# Mutating a minibinder against cold shock-like protein CspD

Target, cold shock-like protein CspD: MYSMATGTVKWFNNAKGFGFICPEGEDGDIFAHYSTIQMDGYRTLKAGQQVSYQVEQGPKGYHASCVVPIEGQSAK

Starting binder: NEEEEEEEEELLEELRMELYWEIFTKVMTAIKKAVKKYPKSRKKAEKEALKAAERLVKEHEDELAALLISPDELRKDARDFIREVIDEAYASQ

This is the structural model for those sequences.
Amino acid sequence: MYSMATGTVKWFNNAKGFGFICPEGEDGDIFAHYSTIQMDGYRTLKAGQQVSYQVEQGPKGYHASCVVPIEGQSAK
Amino acid sequence: NEEEEEEEEELLEELRMELYWEIFTKVMTAIKKAVKKYPKSRKKAEKEALKAAERLVKEHEDELAALLISPDELRKDARDFIREVIDEAYASQ
């Protein structure tokens, strides 16, 4: 039930608060909403940002339910 | 009825996110197909993905209007998305 994965932010729209995460070592796209980001201050992500996240399956595909930035690392 | 207005705004934002999820997932699929189709031509892949995004914006025109989403803003967001994803796809070759 509890499962955290590692991935890299592929793209994030800061104005509208959504984007996609690419799972580490896999080909895929996980939708992410800003409200699931666990950080202090303004909740935003940047392309290349490494994150830890929980995956849930929904009717439109997989999405992140908890996104935690991994400090000091970049997949690019 | 501030409580009712707040609940309606939250529903509207949820519907917007559902539409963004749907549209951008379809754009991502179009990007992947275009990159596969033109592995040696970034320009052709970008052009094809941009065409797919334009079709999606037009297909959802009534929904965008109902949710108060600017089609021109969405076109710009899709363009930025396509370019970023395609740049990464071709940079890793």
């Amino acid at each position: 039930m509890y499962s955290m994965a590692t991935g890299t932010v592929k793209w994030f729209n800061n104005a509208k608060g959504f984007g996609f995460i690419c799972p580490e070592g896999e080909d895929g796209d996980i939708f992410a909403h800003y409200s699931t980001i666990q950080m202090d201050g303004y909740r935003t992500l940047k392309a290349g940002q490494q994150v830890s996240y929980q995956v849930e399956q929904g009717p439109k595909g997989y999405h992140a339910s908890c996104v935690v930035p991994i400090e000091g690392q970049s997949a690019k | 009825n501030e409580e009712e207005e707040e609940e309606e705004e939250e529903l509207l934002e949820e519907l917007r996110m559902e539409l963004y999820w749907e549209i951008f997932t379809k754009v991502m699929t179009a990007i992947k197909k275009a990159v596969k189709k033109y592995p040696k031509s970034r320009k052709k892949a970008e052009k094809e993905a941009l065409k797919a995004a334009e079709r999606l914006v037009k297909e959802h025109e009534d929904e965008l209007a109902a949710l108060l989403i600017s089609p021109d803003e969405l076109r710009k967001d899709a363009r930025d998305f396509i370019r970023e994803v395609i740049d990464e796809a071709y940079a890793s070759q």

All structures and binding changes described here were computed by a prediction model rather than measured.

## 1. D77N

Asp77, in the binder's third helix, hydrogen-bonded to the target's Asn13 and formed a salt bridge with its Lys16. Replacing it with asparagine was predicted to be harmful. Asn77 still lay against Lys16 but made neither polar interaction, and binder Tyr20 and Phe24 lost contact with target Lys16 and Trp11, respectively. The amide is nearly the same size as the carboxylate, so the missing charge was the likely cause.

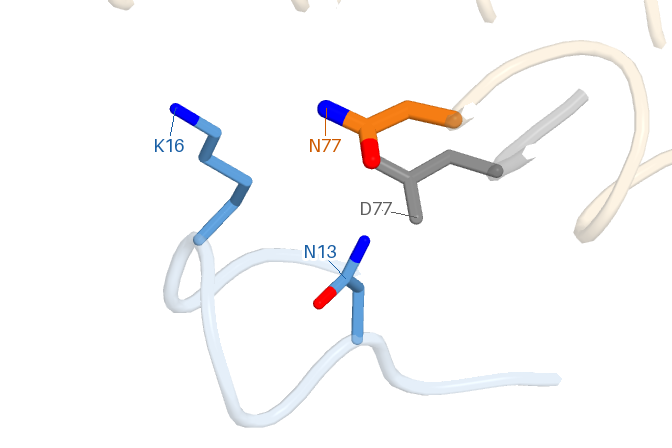
D77N beside the target's Asn13 and Lys16, with the old side chain gray, the new one orange and target residues blue. Only one of the repeated predictions is pictured each time, with dashes for its possible hydrogen bonds; only those that persist from model to model count as bonds in the text.

## 2. W21H/E61A

The binder's Trp21, in the first helix, rested against target Phe31, Lys60, Gly61 and His63, while Glu61 in the second helix had no stable partner on the target. The variant was predicted to be harmless, and the starting design remained the template. His21 reached only Phe31 and Lys60, and the salt bridge from binder Glu18 to Lys60 disappeared. Apparently the full indole ring was dispensable.

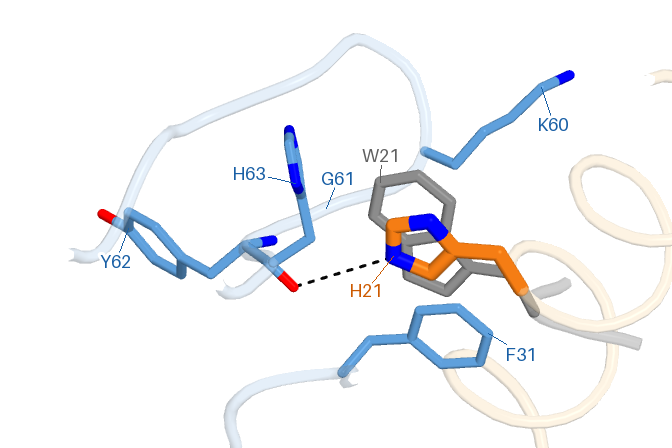
W21H among the target's Phe31, Lys60, Gly61, Tyr62 and His63.

## 3. E73Y

Glu73, one turn before Asp77 on the binder, also paired with the target's Lys16. A tyrosine here underperformed in silico. It found no lasting contact, and new interactions along the binder's first helix did not compensate. Lys16 seemed to prefer acidic neighbors.

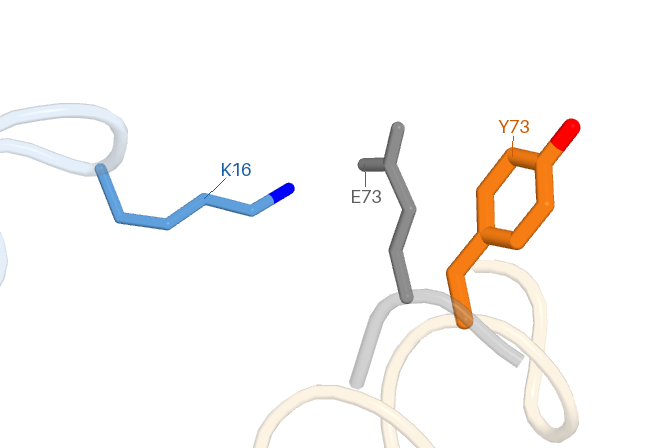
E73Y near the target's Lys16.

## 4. Y20Q/D77E

Binder Tyr20 lay against the target's Lys16 and Phe18, and Asp77 engaged its Asn13 and Lys16. Changing both gave a large predicted loss, and the binder could no longer be placed reliably. Glutamine removed an aromatic ring, while glutamate kept the charge but moved it one methylene farther out. Either could have disrupted the site around Lys16.

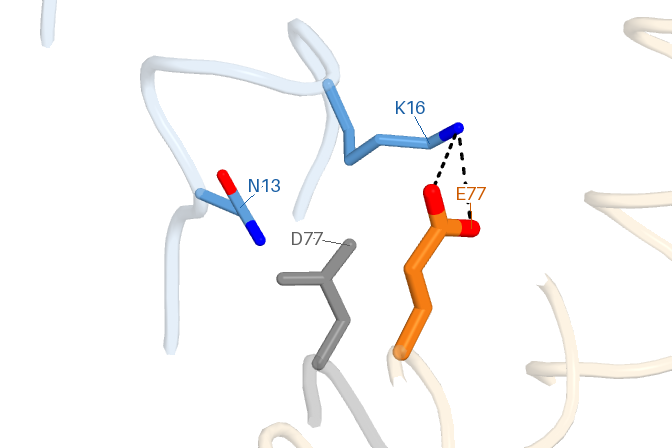
D77E with the target's Asn13 and Lys16.

## 5. F81A

Phe81, in the binder's third helix, packed against the target's Trp11 and Phe20. Cut back to alanine, it came out ahead in the prediction, and this variant became the template.

Ala81 touched only Trp11. In the binder's first helix, Met28 now reached Trp11 too, Met17 met target Phe31 and Trp21 met Gly58, although Glu18 lost its salt bridge to Lys60. The bulky ring may have been keeping that helix from settling onto the target's aromatic strands.

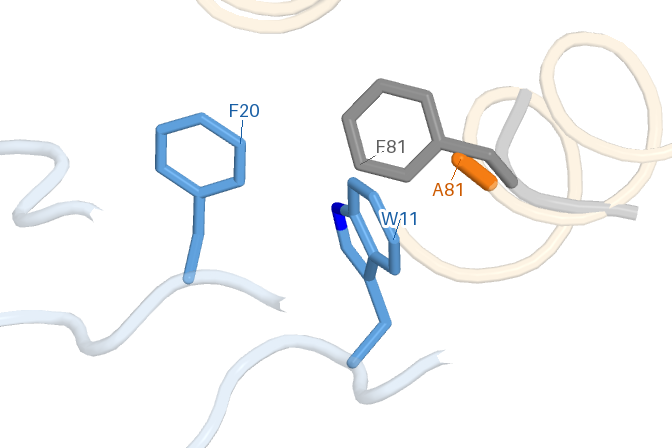
F81A next to the target's Trp11 and Phe20.

## 6. Y20F/K32R

In the binder's first helix, Tyr20 contacted target Lys16 and Phe18, and Lys32 formed a salt bridge with Asp29 in a target loop. This conservative pair was predicted to be helpful, and both mutations entered the template.

Phe20 kept the same partners without the hydroxyl. Arg32 retained the bridge to Asp29, though it came close to the target's positively charged Lys10. A more hydrophobic ring or a broader charged group could each have helped, but the contacts did not reveal which mattered.

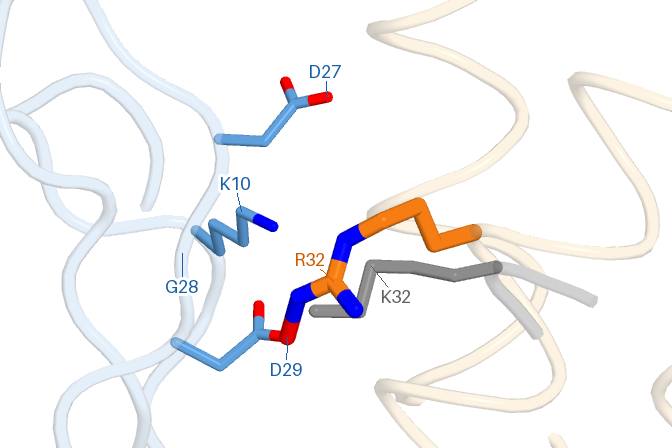
K32R with the target's Lys10, Asp27, Gly28 and Asp29.

## 7. E22Q/E84N

Binder Glu22 leaned on the target's Lys60, and Glu84, in the third helix, on its Trp11 and Ala47. Exchanging both acids for amides produced a predicted loss. Gln22 no longer held any target residue, and the shorter Asn84 only grazed Trp11. Weaker attraction to Lys60 or reduced packing on Trp11 could have been responsible.

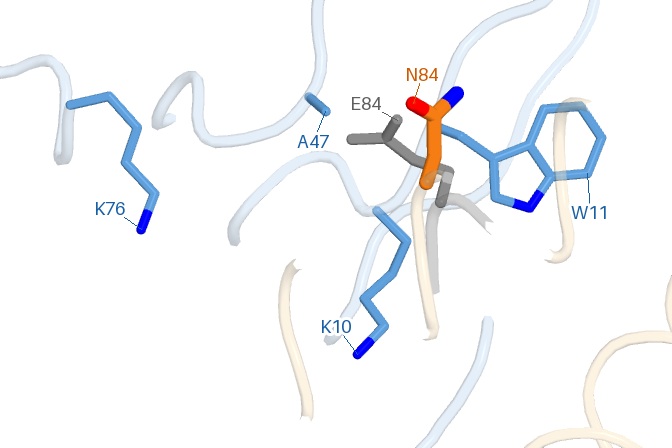
E84N near the target's Lys10, Trp11 and Ala47.

## 8. D77S

In the template, binder Asp77 still hydrogen-bonded to target Asn13, and it both packed and paired with Lys16. The serine variant came out behind in the prediction. Ser77 preserved the hydrogen bond but lost Lys16 entirely, and binder Glu22 slipped off Lys60. Taken with D77N, this suggested that a neutral polar group could not substitute for the charge.

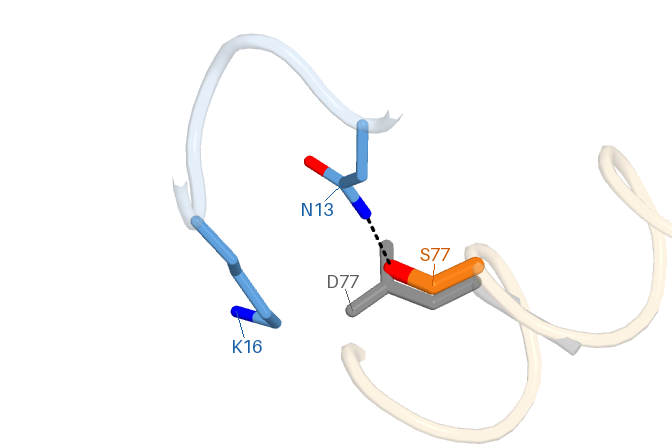
D77S alongside the target's Asn13 and Lys16.

## 9. M28R/L74Y

The binder's Met28 lay across target Lys10, Trp11, Phe20 and Asp29, whereas Leu74, in the third helix, only brushed Lys16. The double mutation was predicted to be very harmful and yielded no trustworthy binding mode. Arginine would bring a positive charge into a largely aromatic patch beside Lys10, which seemed the likelier problem, although crowding by Tyr74 could not be excluded.

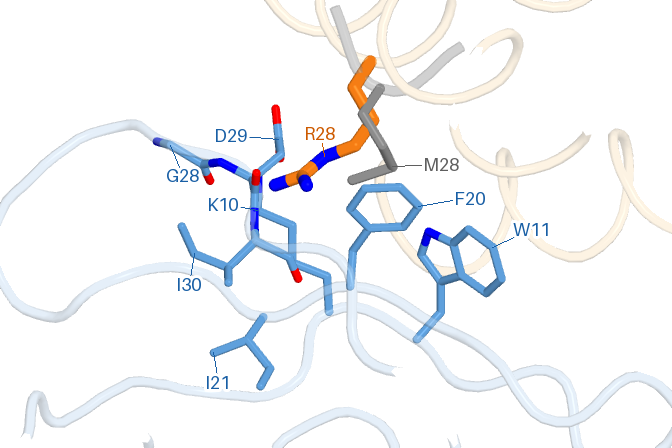
M28R, overlaid on the template's pose, with target residues including Lys10, Trp11, Phe20 and Asp29.

## 10. E18R/F20Q

Binder Glu18 made only glancing contact with the target's Lys60, while binder Phe20 packed on its Lys16 and Phe18. This variant underperformed badly in silico. Arg18 stayed at the fringe of Lys60, and Gln20 kept Phe18 but lost Lys16.

Glutamine at position 20 had now appeared in two large predicted losses, pointing to a need for the ring. Neither variant isolated it, however, and here a positive charge near Lys60 may have added to the cost.

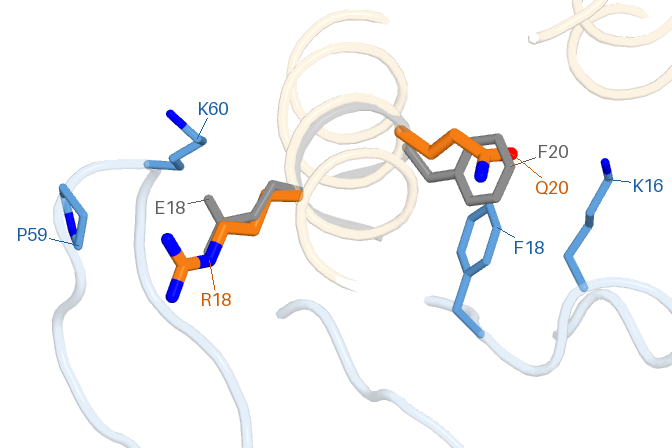
F20Q and E18R with the target's Lys16, Phe18, Pro59 and Lys60.

## 11. E18I/F24I

The binder's Phe24 nestled among the target's Trp11, Phe18 and Phe20, and Glu18 lay at the edge of its Lys60. With isoleucine at both positions the predicted loss was large, and no dependable pose emerged. Isoleucine is hydrophobic, but its short, branched side chain probably could not fill the space among these rings as phenylalanine had. The mutation at position 18 may also have contributed.

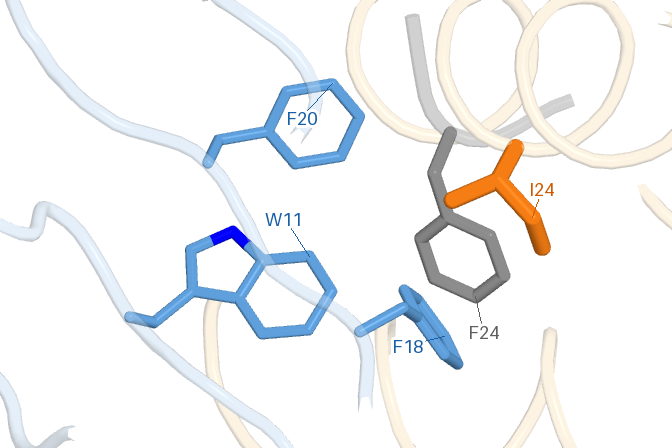
F24I among the target's Trp11, Phe18 and Phe20.

## 12. E73Q/A81S

On the binder's third helix, Glu73 formed a salt bridge to target Lys16 and Ala81 sat against Trp11. The two mutations together were predicted to be harmful. Gln73 scarcely reached Lys16, while Ser81 stayed on Trp11. Losing the salt bridge would explain the result, as it did for E73Y, though serine's polarity and weaker helix preference could also have counted.

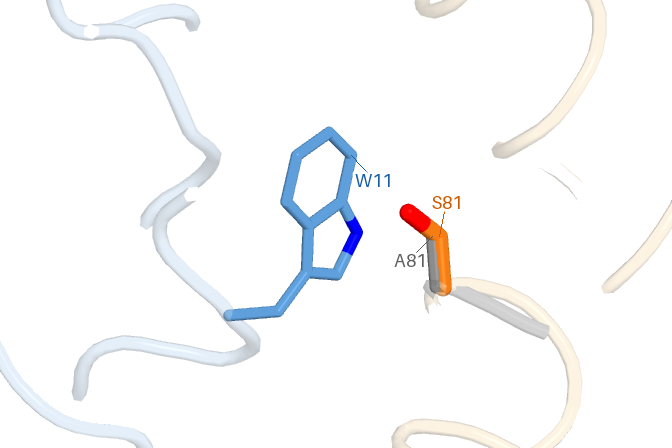
A81S beside the target's Trp11.

## 13. M17A/W21Q

Binder Met17 contacted the target's Phe18, Phe31 and His33, and Trp21 spread over its Phe31, Gly58, Lys60, Gly61 and His63. Shrinking both gave a predicted gain, and the variant became the new template.

Ala17 kept only His33. Gln21 still packed on Phe31 and Lys60, and it added hydrogen bonds to the backbone of Lys60 and Tyr62. Nearby, binder Glu18 settled against Pro59 and Lys60, and binder Phe20 reached Phe31. Farther away, binder Met28 lost target Lys10 and Glu84 drew back from Ala47. Less bulk may have let this end of the helix fit more closely, with the amide satisfying exposed backbone groups, but the two mutations were not tested separately.

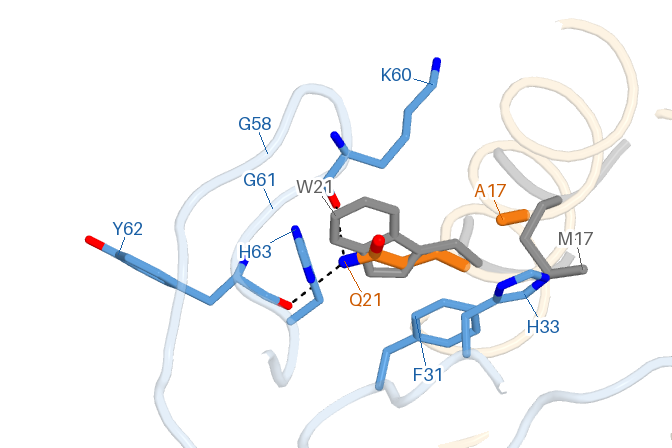
W21Q and M17A with target residues including Phe31, His33, Lys60 and Tyr62.

## 14. I69L

Ile69, in a binder loop, lay just within reach of the target's Lys16. The swap to leucine was predicted to be harmless and was not carried forward. Leu69 made no persistent contact, so the original one had probably contributed little.

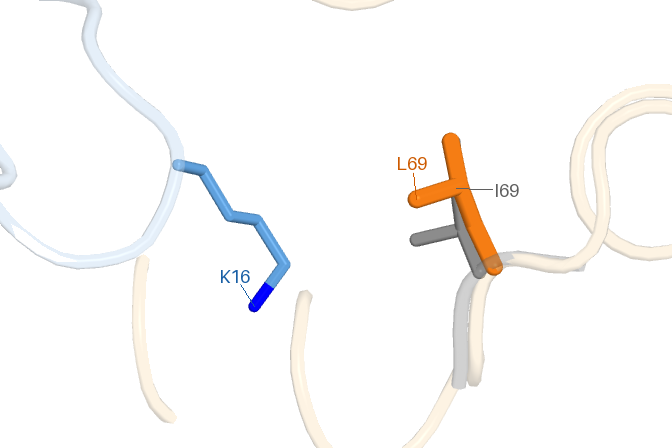
I69L near the target's Lys16.

## 15. E88A

Glu88, late in the binder's third helix, had no steady contact with the target. The alanine variant came out level with the template in the prediction and was not kept. Ala88 likewise stayed clear of the interface.

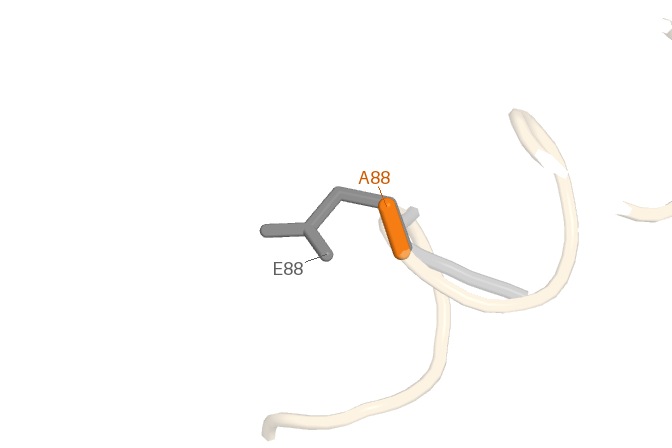
E88A, with no target residue close enough to be drawn.

## 16. E2N/E88A

This variant combined E88A with a mutation at Glu2, near the binder's N-terminus, and neither glutamate had engaged the target. Predicted binding was essentially unchanged, so the template stayed. The new residues found no partners either, which suggested that acids mattered mainly where they faced a target side chain.

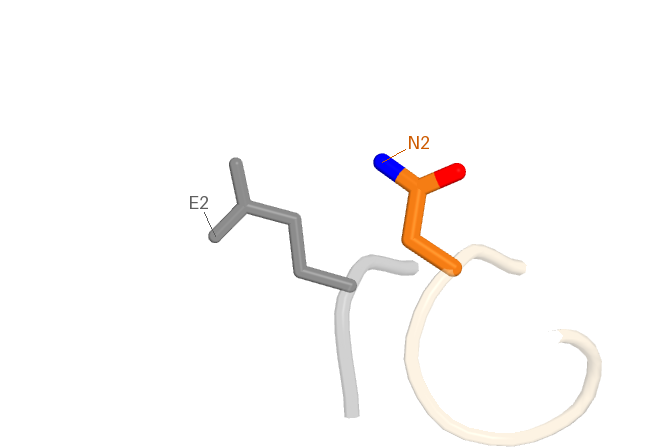
E2N, with no target residue near enough to appear.

## 17. R79E/E84K

In the binder's third helix, Arg79 had no regular target contact, and Glu84 by now only skimmed the target's Lys10, Trp11 and Ala47. Reversing both charges was neutral in silico, and the mutations were not adopted. Glu79 remained unengaged, Lys84 packed on Trp11, and binder Asp77 lost its packing against Lys16 with no evident cost. Position 84 may have needed length more than a particular charge, which would also fit the earlier result with asparagine.

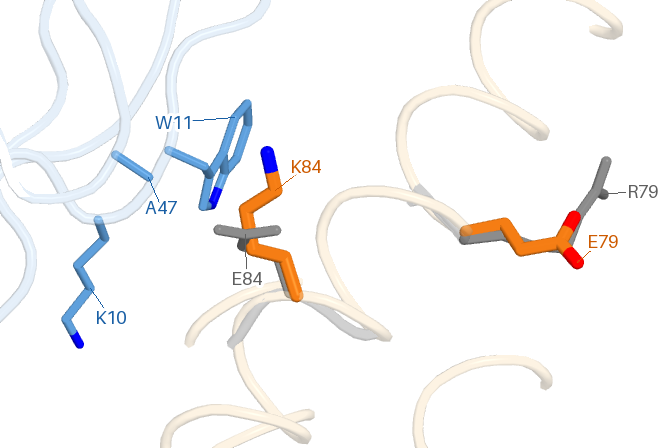
E84K and R79E with the target's Lys10, Trp11 and Ala47.

## The final design

The best design was variant 13, which carried M17A/Y20F/W21Q/K32R/F81A. It far outperformed the starting binder in silico, and its interface was modelled with confidence.

Final binder: NEEEEEEEEELLEELRAELFQEIFTKVMTAIRKAVKKYPKSRKKAEKEALKAAERLVKEHEDELAALLISPDELRKDARDAIREVIDEAYASQ

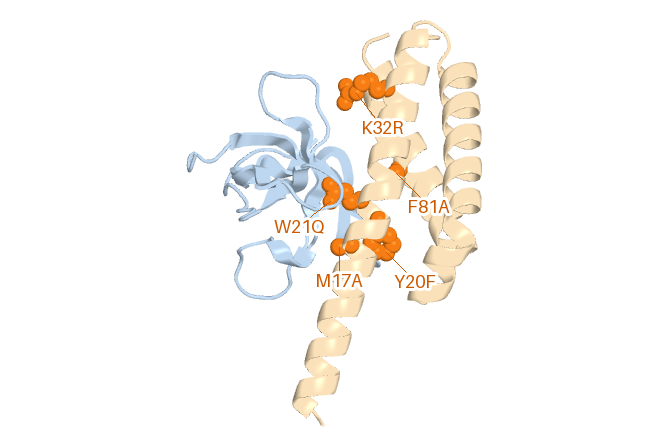
The final complex, with the target pale blue, the binder pale orange and the side chains that differ from the start as orange spheres.

## What the predictions favored against CspD

The predictions favored a hydrophobic center on the binder's first helix, with phenylalanines at positions 20 and 24 and methionine at 28 covering the target's Trp11, Phe18, Phe20 and Phe31. Every variant that put glutamine at 20, isoleucine at 24 or arginine at 28 suffered a large predicted loss, although each carried a second mutation.

Around that center, smaller side chains were preferred. Alanine at binder position 81, against target Trp11, was the clearest case. Alanine at 17 and glutamine at 21 were favored as a pair, with the glutamine bonding to the target backbone at Lys60 and Tyr62.

At the rim, the predictions called for complementary charges. Binder Glu73 and Asp77 both paired with target Lys16, and neutral replacements at either position were disfavored. With less direct evidence, the preferred arrangement also had binder Glu18 and Glu22 beside target Lys60, and Arg32 bridging to Asp27 and Asp29. Binder positions 2, 61, 69, 79 and 88 tolerated the mutations tried. The changes to avoid were those that stripped the acids from around Lys16, put polar or charged groups into the hydrophobic center, or restored the bulky ring at position 81.